The target is BrxC, a monothiol bacilliredoxin from Bacillus subtilis: MAKQLIQSEEEFKRIAEQEGVFVFLKHSTTCPISQAAFHEFDAFANQHEDVPAYYLQVQEARPLSNFIAETYGVKHESPQIFIIQNGEVKWHTSHSQITEAAIEQHLS

The starting design is a 90-residue minibinder: NRELMKRLKDLKKKFRKAIEAGDDKAIDKYQKEVVKMLREAGQEKNANMLEQKMNKLKKEGDKDDMIDMMDNYLTVLAEKLGLDASKLFQ

Predicted complex (target, then binder):
Amino acid sequence: MAKQLIQSEEEFKRIAEQEGVFVFLKHSTTCPISQAAFHEFDAFANQHEDVPAYYLQVQEARPLSNFIAETYGVKHESPQIFIIQNGEVKWHTSHSQITEAAIEQHLS
Amino acid sequence: NRELMKRLKDLKKKFRKAIEAGDDKAIDKYQKEVVKMLREAGQEKNANMLEQKMNKLKKEGDKDDMIDMMDNYLTVLAEKLGLDASKLFQ
């Protein structure tokens, strides 16, 4: 399981203001590709407890999902993961490319 | 199979355009093509799930979820055909 579910723009704005690095996953609970990505993300979060890890459920938080695409100028995908460092997108990918190894590779 | 990947990329693009235009006939056409391709690839359960889930989303008018759903099943299809699914999202 990802460590923290985020449901609102207000929660995300607070998180986005923090210094350092965090990871953020857009998850769709009904799709097999997204379930696989969620398992990879959860494995990452459990192995890297020092990296804040957040997720949203797209169908439950579509306004937040849209806000993120607007804020960073990154086309919406689901599943989609971001590494945000000091308020900017360091890396993002989607679908089957979301793996624990890929997230780890791009943290540095 | 460059031809198969090109067809999947084309379907992805056309389906999104059909949704954005509100073209119900085109939406139905491209959904049926992907469902057929899934069945031809031996993916009967995935084909039935796409058909069922997409029909529900059509009734609800949820354009964004329809696009997300199709992208997921095109990814499944690419993987089952032995293609590099990451190329769908360049």

The binder meets the target mainly through its fourth helix. This lies across a largely nonpolar patch of target Cys31, Pro32 and Ile33, reaching target Gln59 and Arg62 at one end and Ser96 at the other. Target Lys75, His76, Glu77, Ser78 and His95 add a polar flank. All structures and outcomes here are computed predictions, with no affinity measured.

Each candidate modifies the incumbent, the best design so far, and substitutions always refer to the binder.

## Candidate 1

Asp64Glu/Asp65Glu lengthens two acids on helix 4. Asp64 rests against target Arg62, while Asp65 forms a salt bridge with that arginine and a hydrogen bond with target Gln59. The pair is predicted to be slightly beneficial for binding and is carried forward.

Both glutamates keep these contacts and add hydrogen bonds, Glu64 to target Asn66 and Glu65 to target Thr30. The extra methylene probably brings more partners within reach.

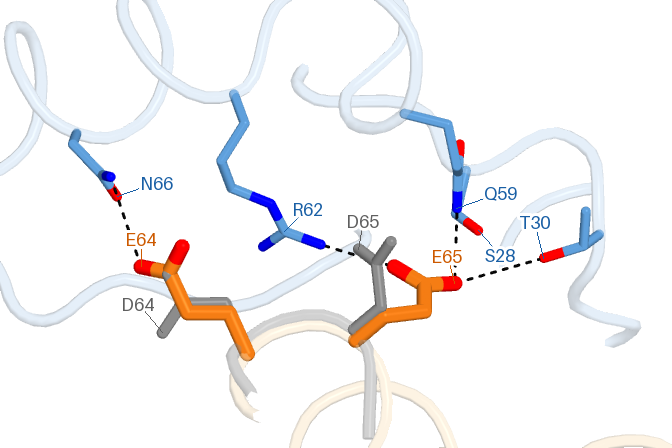
Asp64Glu/Asp65Glu near target Thr30, Gln59, Arg62 and Asn66, with old side chains gray, new ones orange and target residues blue. Dashes in these pictures mark polar contacts in a single prediction; some don't hold up in repeat predictions, and the text doesn't count them.

## Candidate 2

Glu64Gln/Glu65Asp neutralizes the acid beside target Arg62 and Asn66 and shortens the one reaching target Thr30, Gln59 and Arg62. According to the prediction, this variant binds slightly worse than the incumbent, which stays.

Gln64 now touches target His76, and Asp65 keeps only its salt bridge. Target Arg62 also trades binder Asp68 for binder Asp62 as a partner. The lost hydrogen bonds may explain the small cost.

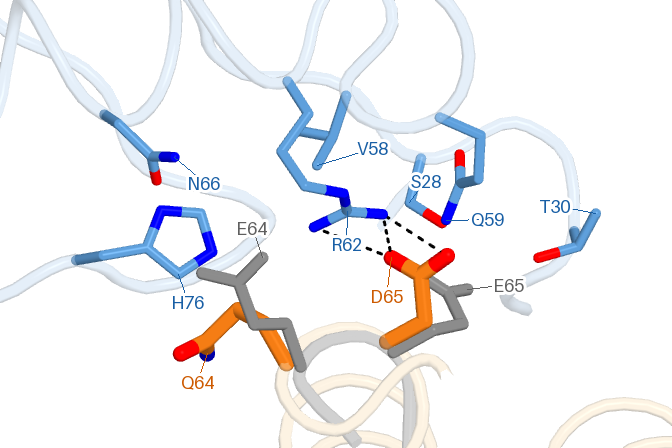
Glu64Gln/Glu65Asp with target Thr30, Gln59, Arg62, Asn66 and His76.

## Candidate 3

Asn72Ser/Phe89Leu shrinks two side chains. Asn72, on helix 4, touches target Cys31 and Ile33 and hydrogen-bonds to the target's Ser78 backbone. Phe89, in the terminal loop, lies against target Glu77 and His95. The variant is modelled as a stronger binder and becomes the incumbent.

Ser72 retains the Ile33 contact and backbone bond while adding a hydrogen bond to target His95. Leu89 meets target Ser94, and binder Met49 and Lys53 settle against target Pro32. A small hydroxyl side chain may seat the helix better, though neither substitution is tested alone.

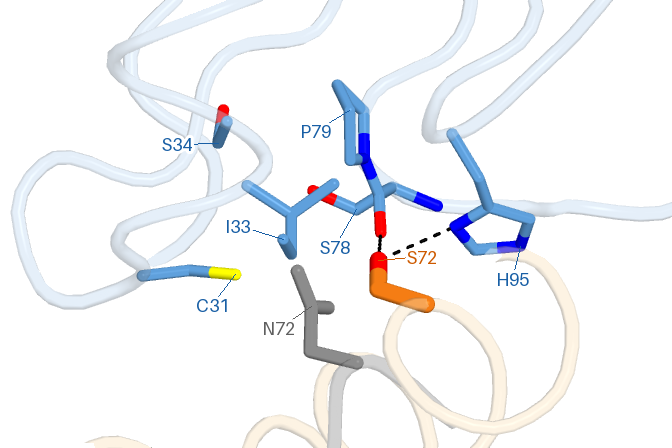
Asn72Ser with target Cys31, Ile33, Ser78 and His95.

## Candidate 4

In Met49Ile/Glu64Gln/Tyr73Leu/Gln90Tyr, the first three original residues touch target Pro32, Arg62 and Ile33 respectively, while the terminal Gln90 has no steady partner. Affinity is estimated to be far lower than the incumbent's, and the candidate is dropped.

The binder cannot be placed reliably, so no new contacts explain the result. Removing both an acid and an aromatic ring from the interface is a plausible cause.

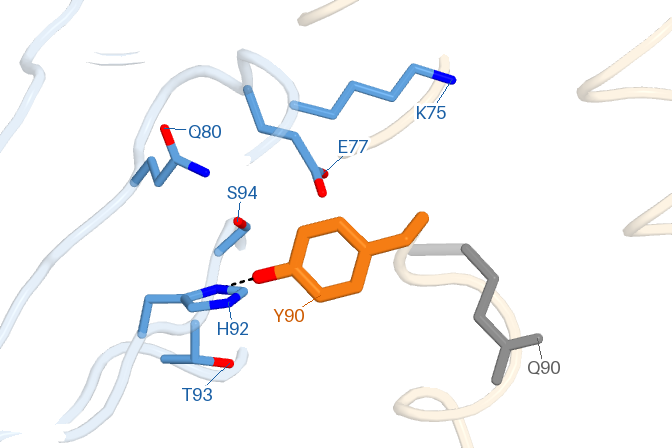
Gln90Tyr with target Lys75, Glu77 and Ser94.

## Candidate 5

Lys12Met/Glu65Met/Met69Phe/Asp71Glu alters helices 1 and 4. Lys12 and Asp71 lie near target Glu77, Met69 covers target Cys31, and Glu65 engages target Ser28, Thr30, Gln59 and Arg62. The set is predicted to hinder binding greatly and is discarded.

Met65 touches target Ser28, Val58 and Gln59 without polar bonds, Phe69 meets target Thr30 and Cys31, and Met12 has no lasting contact. Lost bonds or crowding by the ring may outweigh a new salt bridge from Glu71 to target Lys75.

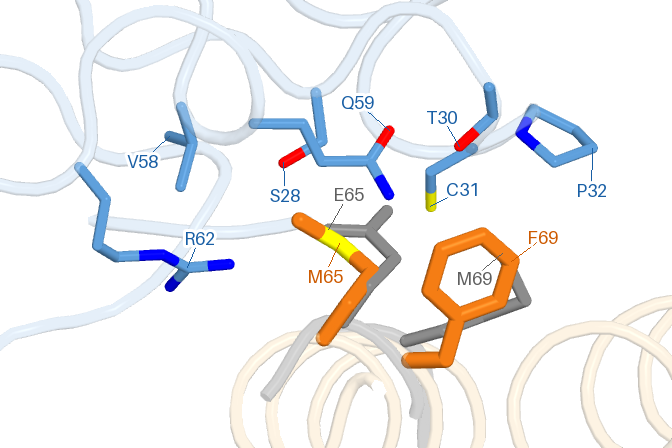
Glu65Met/Met69Phe with target Ser28, Thr30, Cys31, Val58 and Gln59.

## Candidate 6

Asp68His/Asp71Gln/Val76Asn/Glu79His rewrites much of helix 4. Asp68 bonds to target Arg62 and His76, Asp71 neighbors target Glu77, Val76 touches target Ile33, and Glu79 hydrogen-bonds to target Ser96. The combination is expected to lower affinity sharply, and the incumbent stands.

No dependable arrangement emerges. Giving up a salt bridge and setting a polar amide against isoleucine could both contribute.

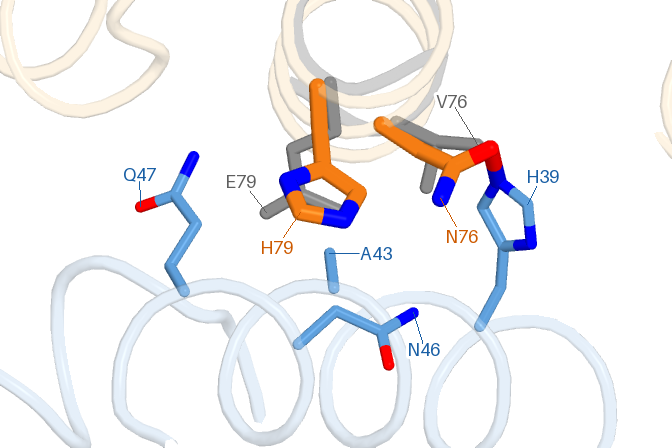
Val76Asn/Glu79His near target His39, Ala43, Asn46 and Gln47, with the old binder overlaid on the new pose.

## Candidate 7

Met37Val/Ser86Glu changes a helix 2 residue with no regular target contact and a loop serine that grazes target Gln97. The pair is predicted to be strongly detrimental to binding and is not kept.

Neither new residue holds a target contact, and binder Ser72 leaves target Ile33. These changes do not readily explain so large a loss; Met37 may support the binder's own fold.

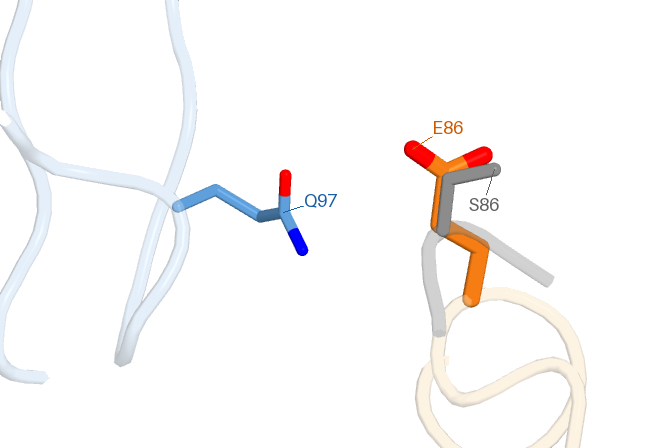
Ser86Glu with target Gln97.

## Candidate 8

Asp71Gln/Thr75Arg, on helix 4, removes a like charge near target Glu77 and replaces a threonine resting on target His95. According to the prediction, the variant binds worse than the incumbent, which is retained.

Arg75 hydrogen-bonds to target His95, but Gln71 makes only glancing contacts. Binder Ser72 loses its packing against that histidine, and binder Asp62 its salt bridge with target Arg62. The new bond may not repay these losses.

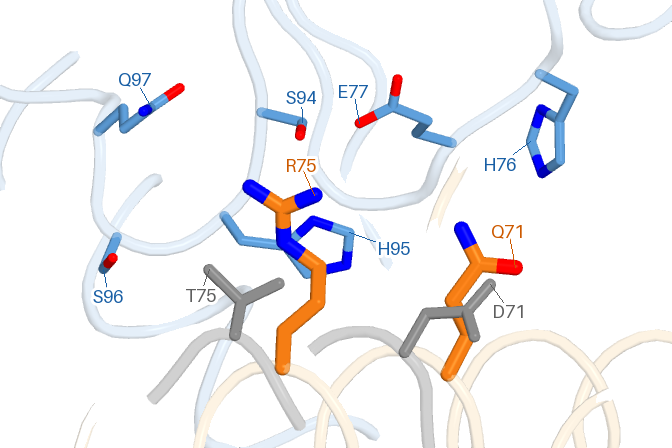
Asp71Gln/Thr75Arg with target His76, Glu77 and His95.

## Candidate 9

Met49Tyr/Glu65Ile replaces a helix 3 contact with target Pro32 and the acid bonded to target Ser28, Thr30 and Arg62. The variant is modelled as about an equally effective binder, so the incumbent stays.

Tyr49 still covers target Pro32, Ile65 lies against target Val58 and Gln59, and binder Asp68 gains a hydrogen bond to target Ser78. Such contacts may offset the missing polar bonds, so an acid at binder position 65 appears dispensable here.

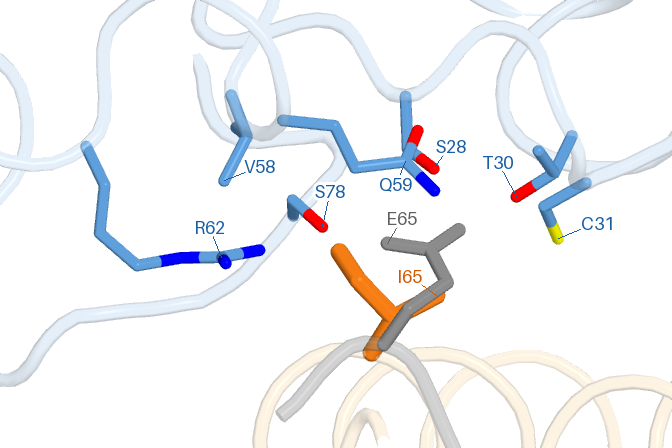
Glu65Ile with target Thr30, Val58, Gln59 and Arg62.

## Candidate 10

Asp71His/Tyr73Val changes the acid near target Glu77 and the helix 4 ring lying on target Ile33. Estimated affinity is far below the incumbent's, and the pair is rejected.

His71 only brushes target Glu77 and His95, Val73 scarcely reaches target Ile33, and binder Met49 and Lys53 both leave target Pro32. Poorer coverage of the nonpolar patch is the likely cause.

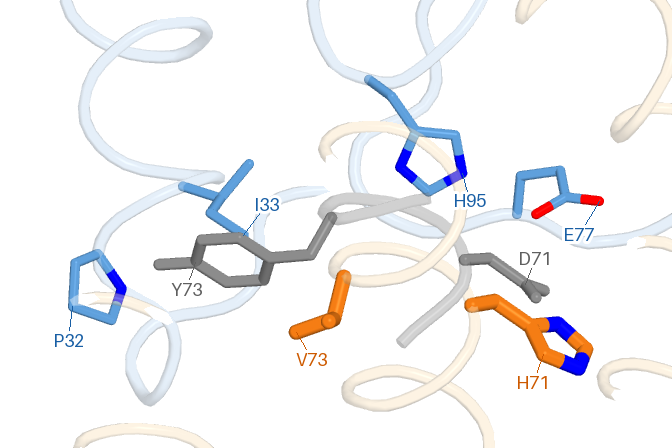
Asp71His/Tyr73Val with target Pro32, Ile33, Glu77 and His95.

## Candidate 11

Lys53Val/Ser72Lys shortens a helix 3 residue touching target Pro32 and enlarges the serine set among target Ile33, Ser78 and His95. In the prediction, this hinders binding severely, leaving the incumbent in place.

Val53 falls out of contact. Lys72 reaches target Ser28 and Cys31, abandoning the serine's hydrogen bonds. A long, charged chain probably fits this position poorly.

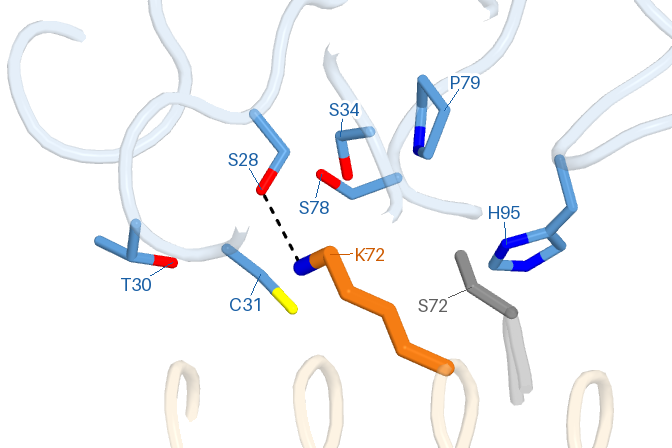
Ser72Lys with target Ser28, Cys31, Ser78 and His95.

## Candidate 12

Lys12Arg/Met49Ile/Asp71Gln/Thr75Arg adds two substitutions to those of candidate 8. Lys12 and Asp71 lie near target Glu77, Met49 touches target Pro32, and Thr75 touches target His95. The set is expected to raise affinity and becomes the incumbent.

Arg75 again bonds to target His95, but now also forms a salt bridge with target Glu77, which neutral Gln71 does not repel. Ile49 keeps the proline contact, and binder Leu89 lies against target Lys75 and Glu77. The difference from candidate 8 traces to Lys12Arg, Met49Ile or both. Arg12 has no steady target partner, so the effect may be an indirect shift in seating.

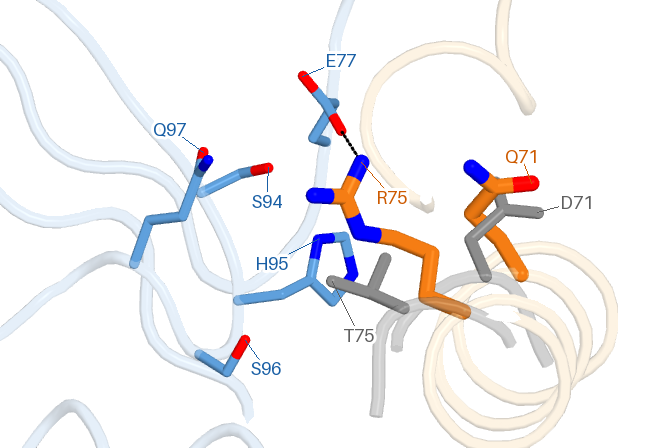
Asp71Gln/Thr75Arg with target Glu77, Ser94 and His95.

## Candidate 13

Tyr73Leu/Leu89Arg replaces the ring on target Ile33 and the leucine against target Lys75 and Glu77. The pair is predicted to be detrimental to binding and is set aside.

Leu73 loses touch with the target, and Arg89 only skims target Glu77. Binder Met69 leaves target Cys31, and binder Arg75 loses its salt bridge. Looser packing seems to outweigh new hydrogen bonds from binder Gln90.

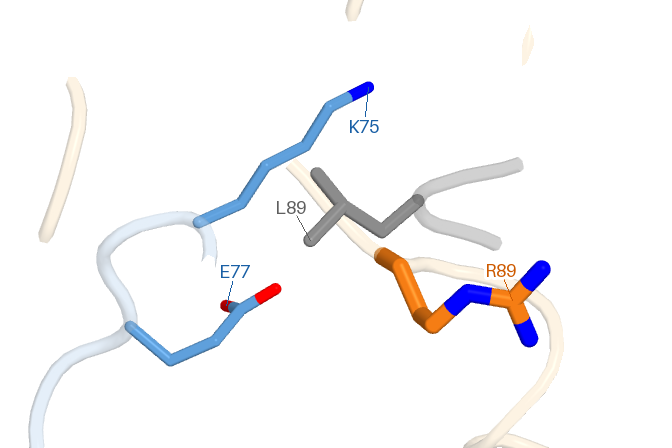
Leu89Arg with target Lys75 and Glu77.

## Candidate 14

Leu57His/Glu65Asn/Asp68Lys/Ser72Trp alters a helix 3 leucine grazing target Gln59, two acids paired with target Arg62, and the serine bonded to target Ser78 and His95. According to the prediction, the variant binds far worse, and it is dropped.

Its placement is too uncertain to assign contacts. Lys68 would plausibly repel the target's arginine, and Trp72 may be too bulky.

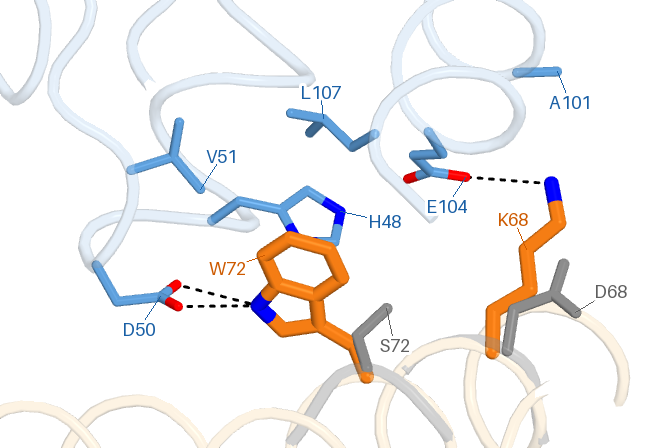
Asp68Lys/Ser72Trp near target His48, Asp50, Val51 and Glu104, with the old binder overlaid on the new pose.

## Candidate 15

Ile49Phe/Met69Tyr/Ser72Asn/Tyr73Val changes residues covering target Pro32, Cys31 and Ile33. The variant is modelled as a far weaker binder and is not adopted.

No trustworthy complex is obtained. The starting design accommodates Asn72, so added bulk at binder positions 49 and 69, or loss of the Tyr73 ring, is more suspect.

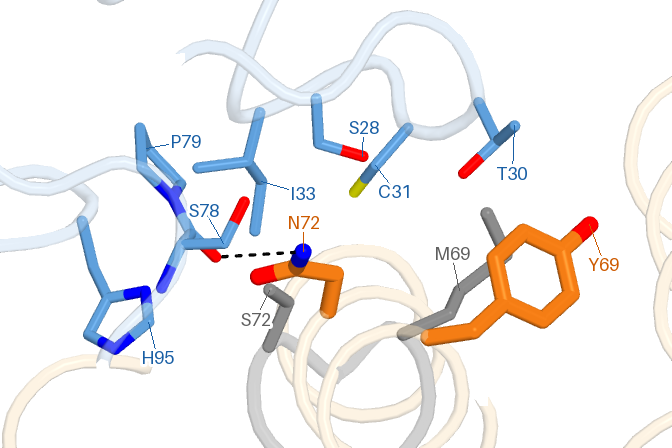
Met69Tyr/Ser72Asn with target Cys31, Ile33, Ser78 and His95.

## The resulting design

The best design overall is candidate 12: NRELMKRLKDLRKKFRKAIEAGDDKAIDKYQKEVVKMLREAGQEKNANILEQKMNKLKKEGDKEEMIDMMQSYLRVLAEKLGLDASKLLQ

It carries Lys12Arg/Met49Ile/Asp64Glu/Asp65Glu/Asp71Gln/Asn72Ser/Thr75Arg/Phe89Leu. It is predicted to bind far better than the starting design, with moderate confidence in the interface.

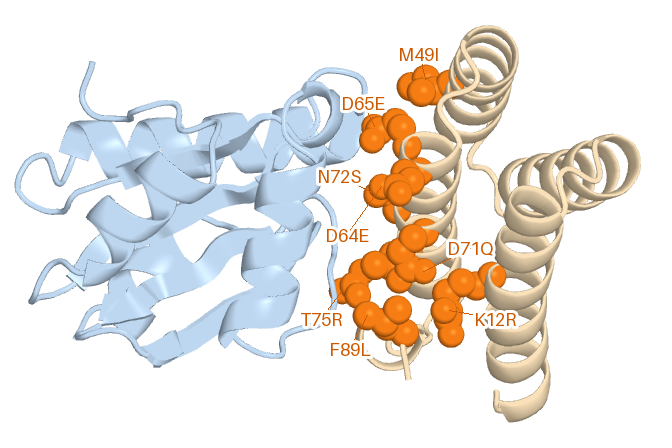
The final complex, with the target pale blue, the binder pale orange and side chains that differ from the start as orange spheres.

The predictions favor a binder that covers the target's nonpolar patch, with Ile49 on target Pro32, Met69 on target Cys31, and Tyr73 and Val76 on target Ile33. At the center, they favor a small hydrogen-bonding residue, Ser72, between the target's Ser78 backbone and His95. Complementary charges flank this core: binder Glu64, Glu65 and Asp68 surround target Arg62, although position 65 can also take isoleucine alongside Tyr49. Neutral Gln71 and cationic Arg75 suit target Glu77 and His95, but come out ahead only in the company of Arg12 and Ile49. At the edge, binder Glu79 bonds to target Ser96, and binder Leu89 rests against target Lys75 and Glu77.

The predictions disfavor every candidate that replaces binder Tyr73 or Asp68, puts an aromatic ring at position 69, or puts a large side chain at position 72. Because substitutions always come in groups, these preferences are inferences from combinations.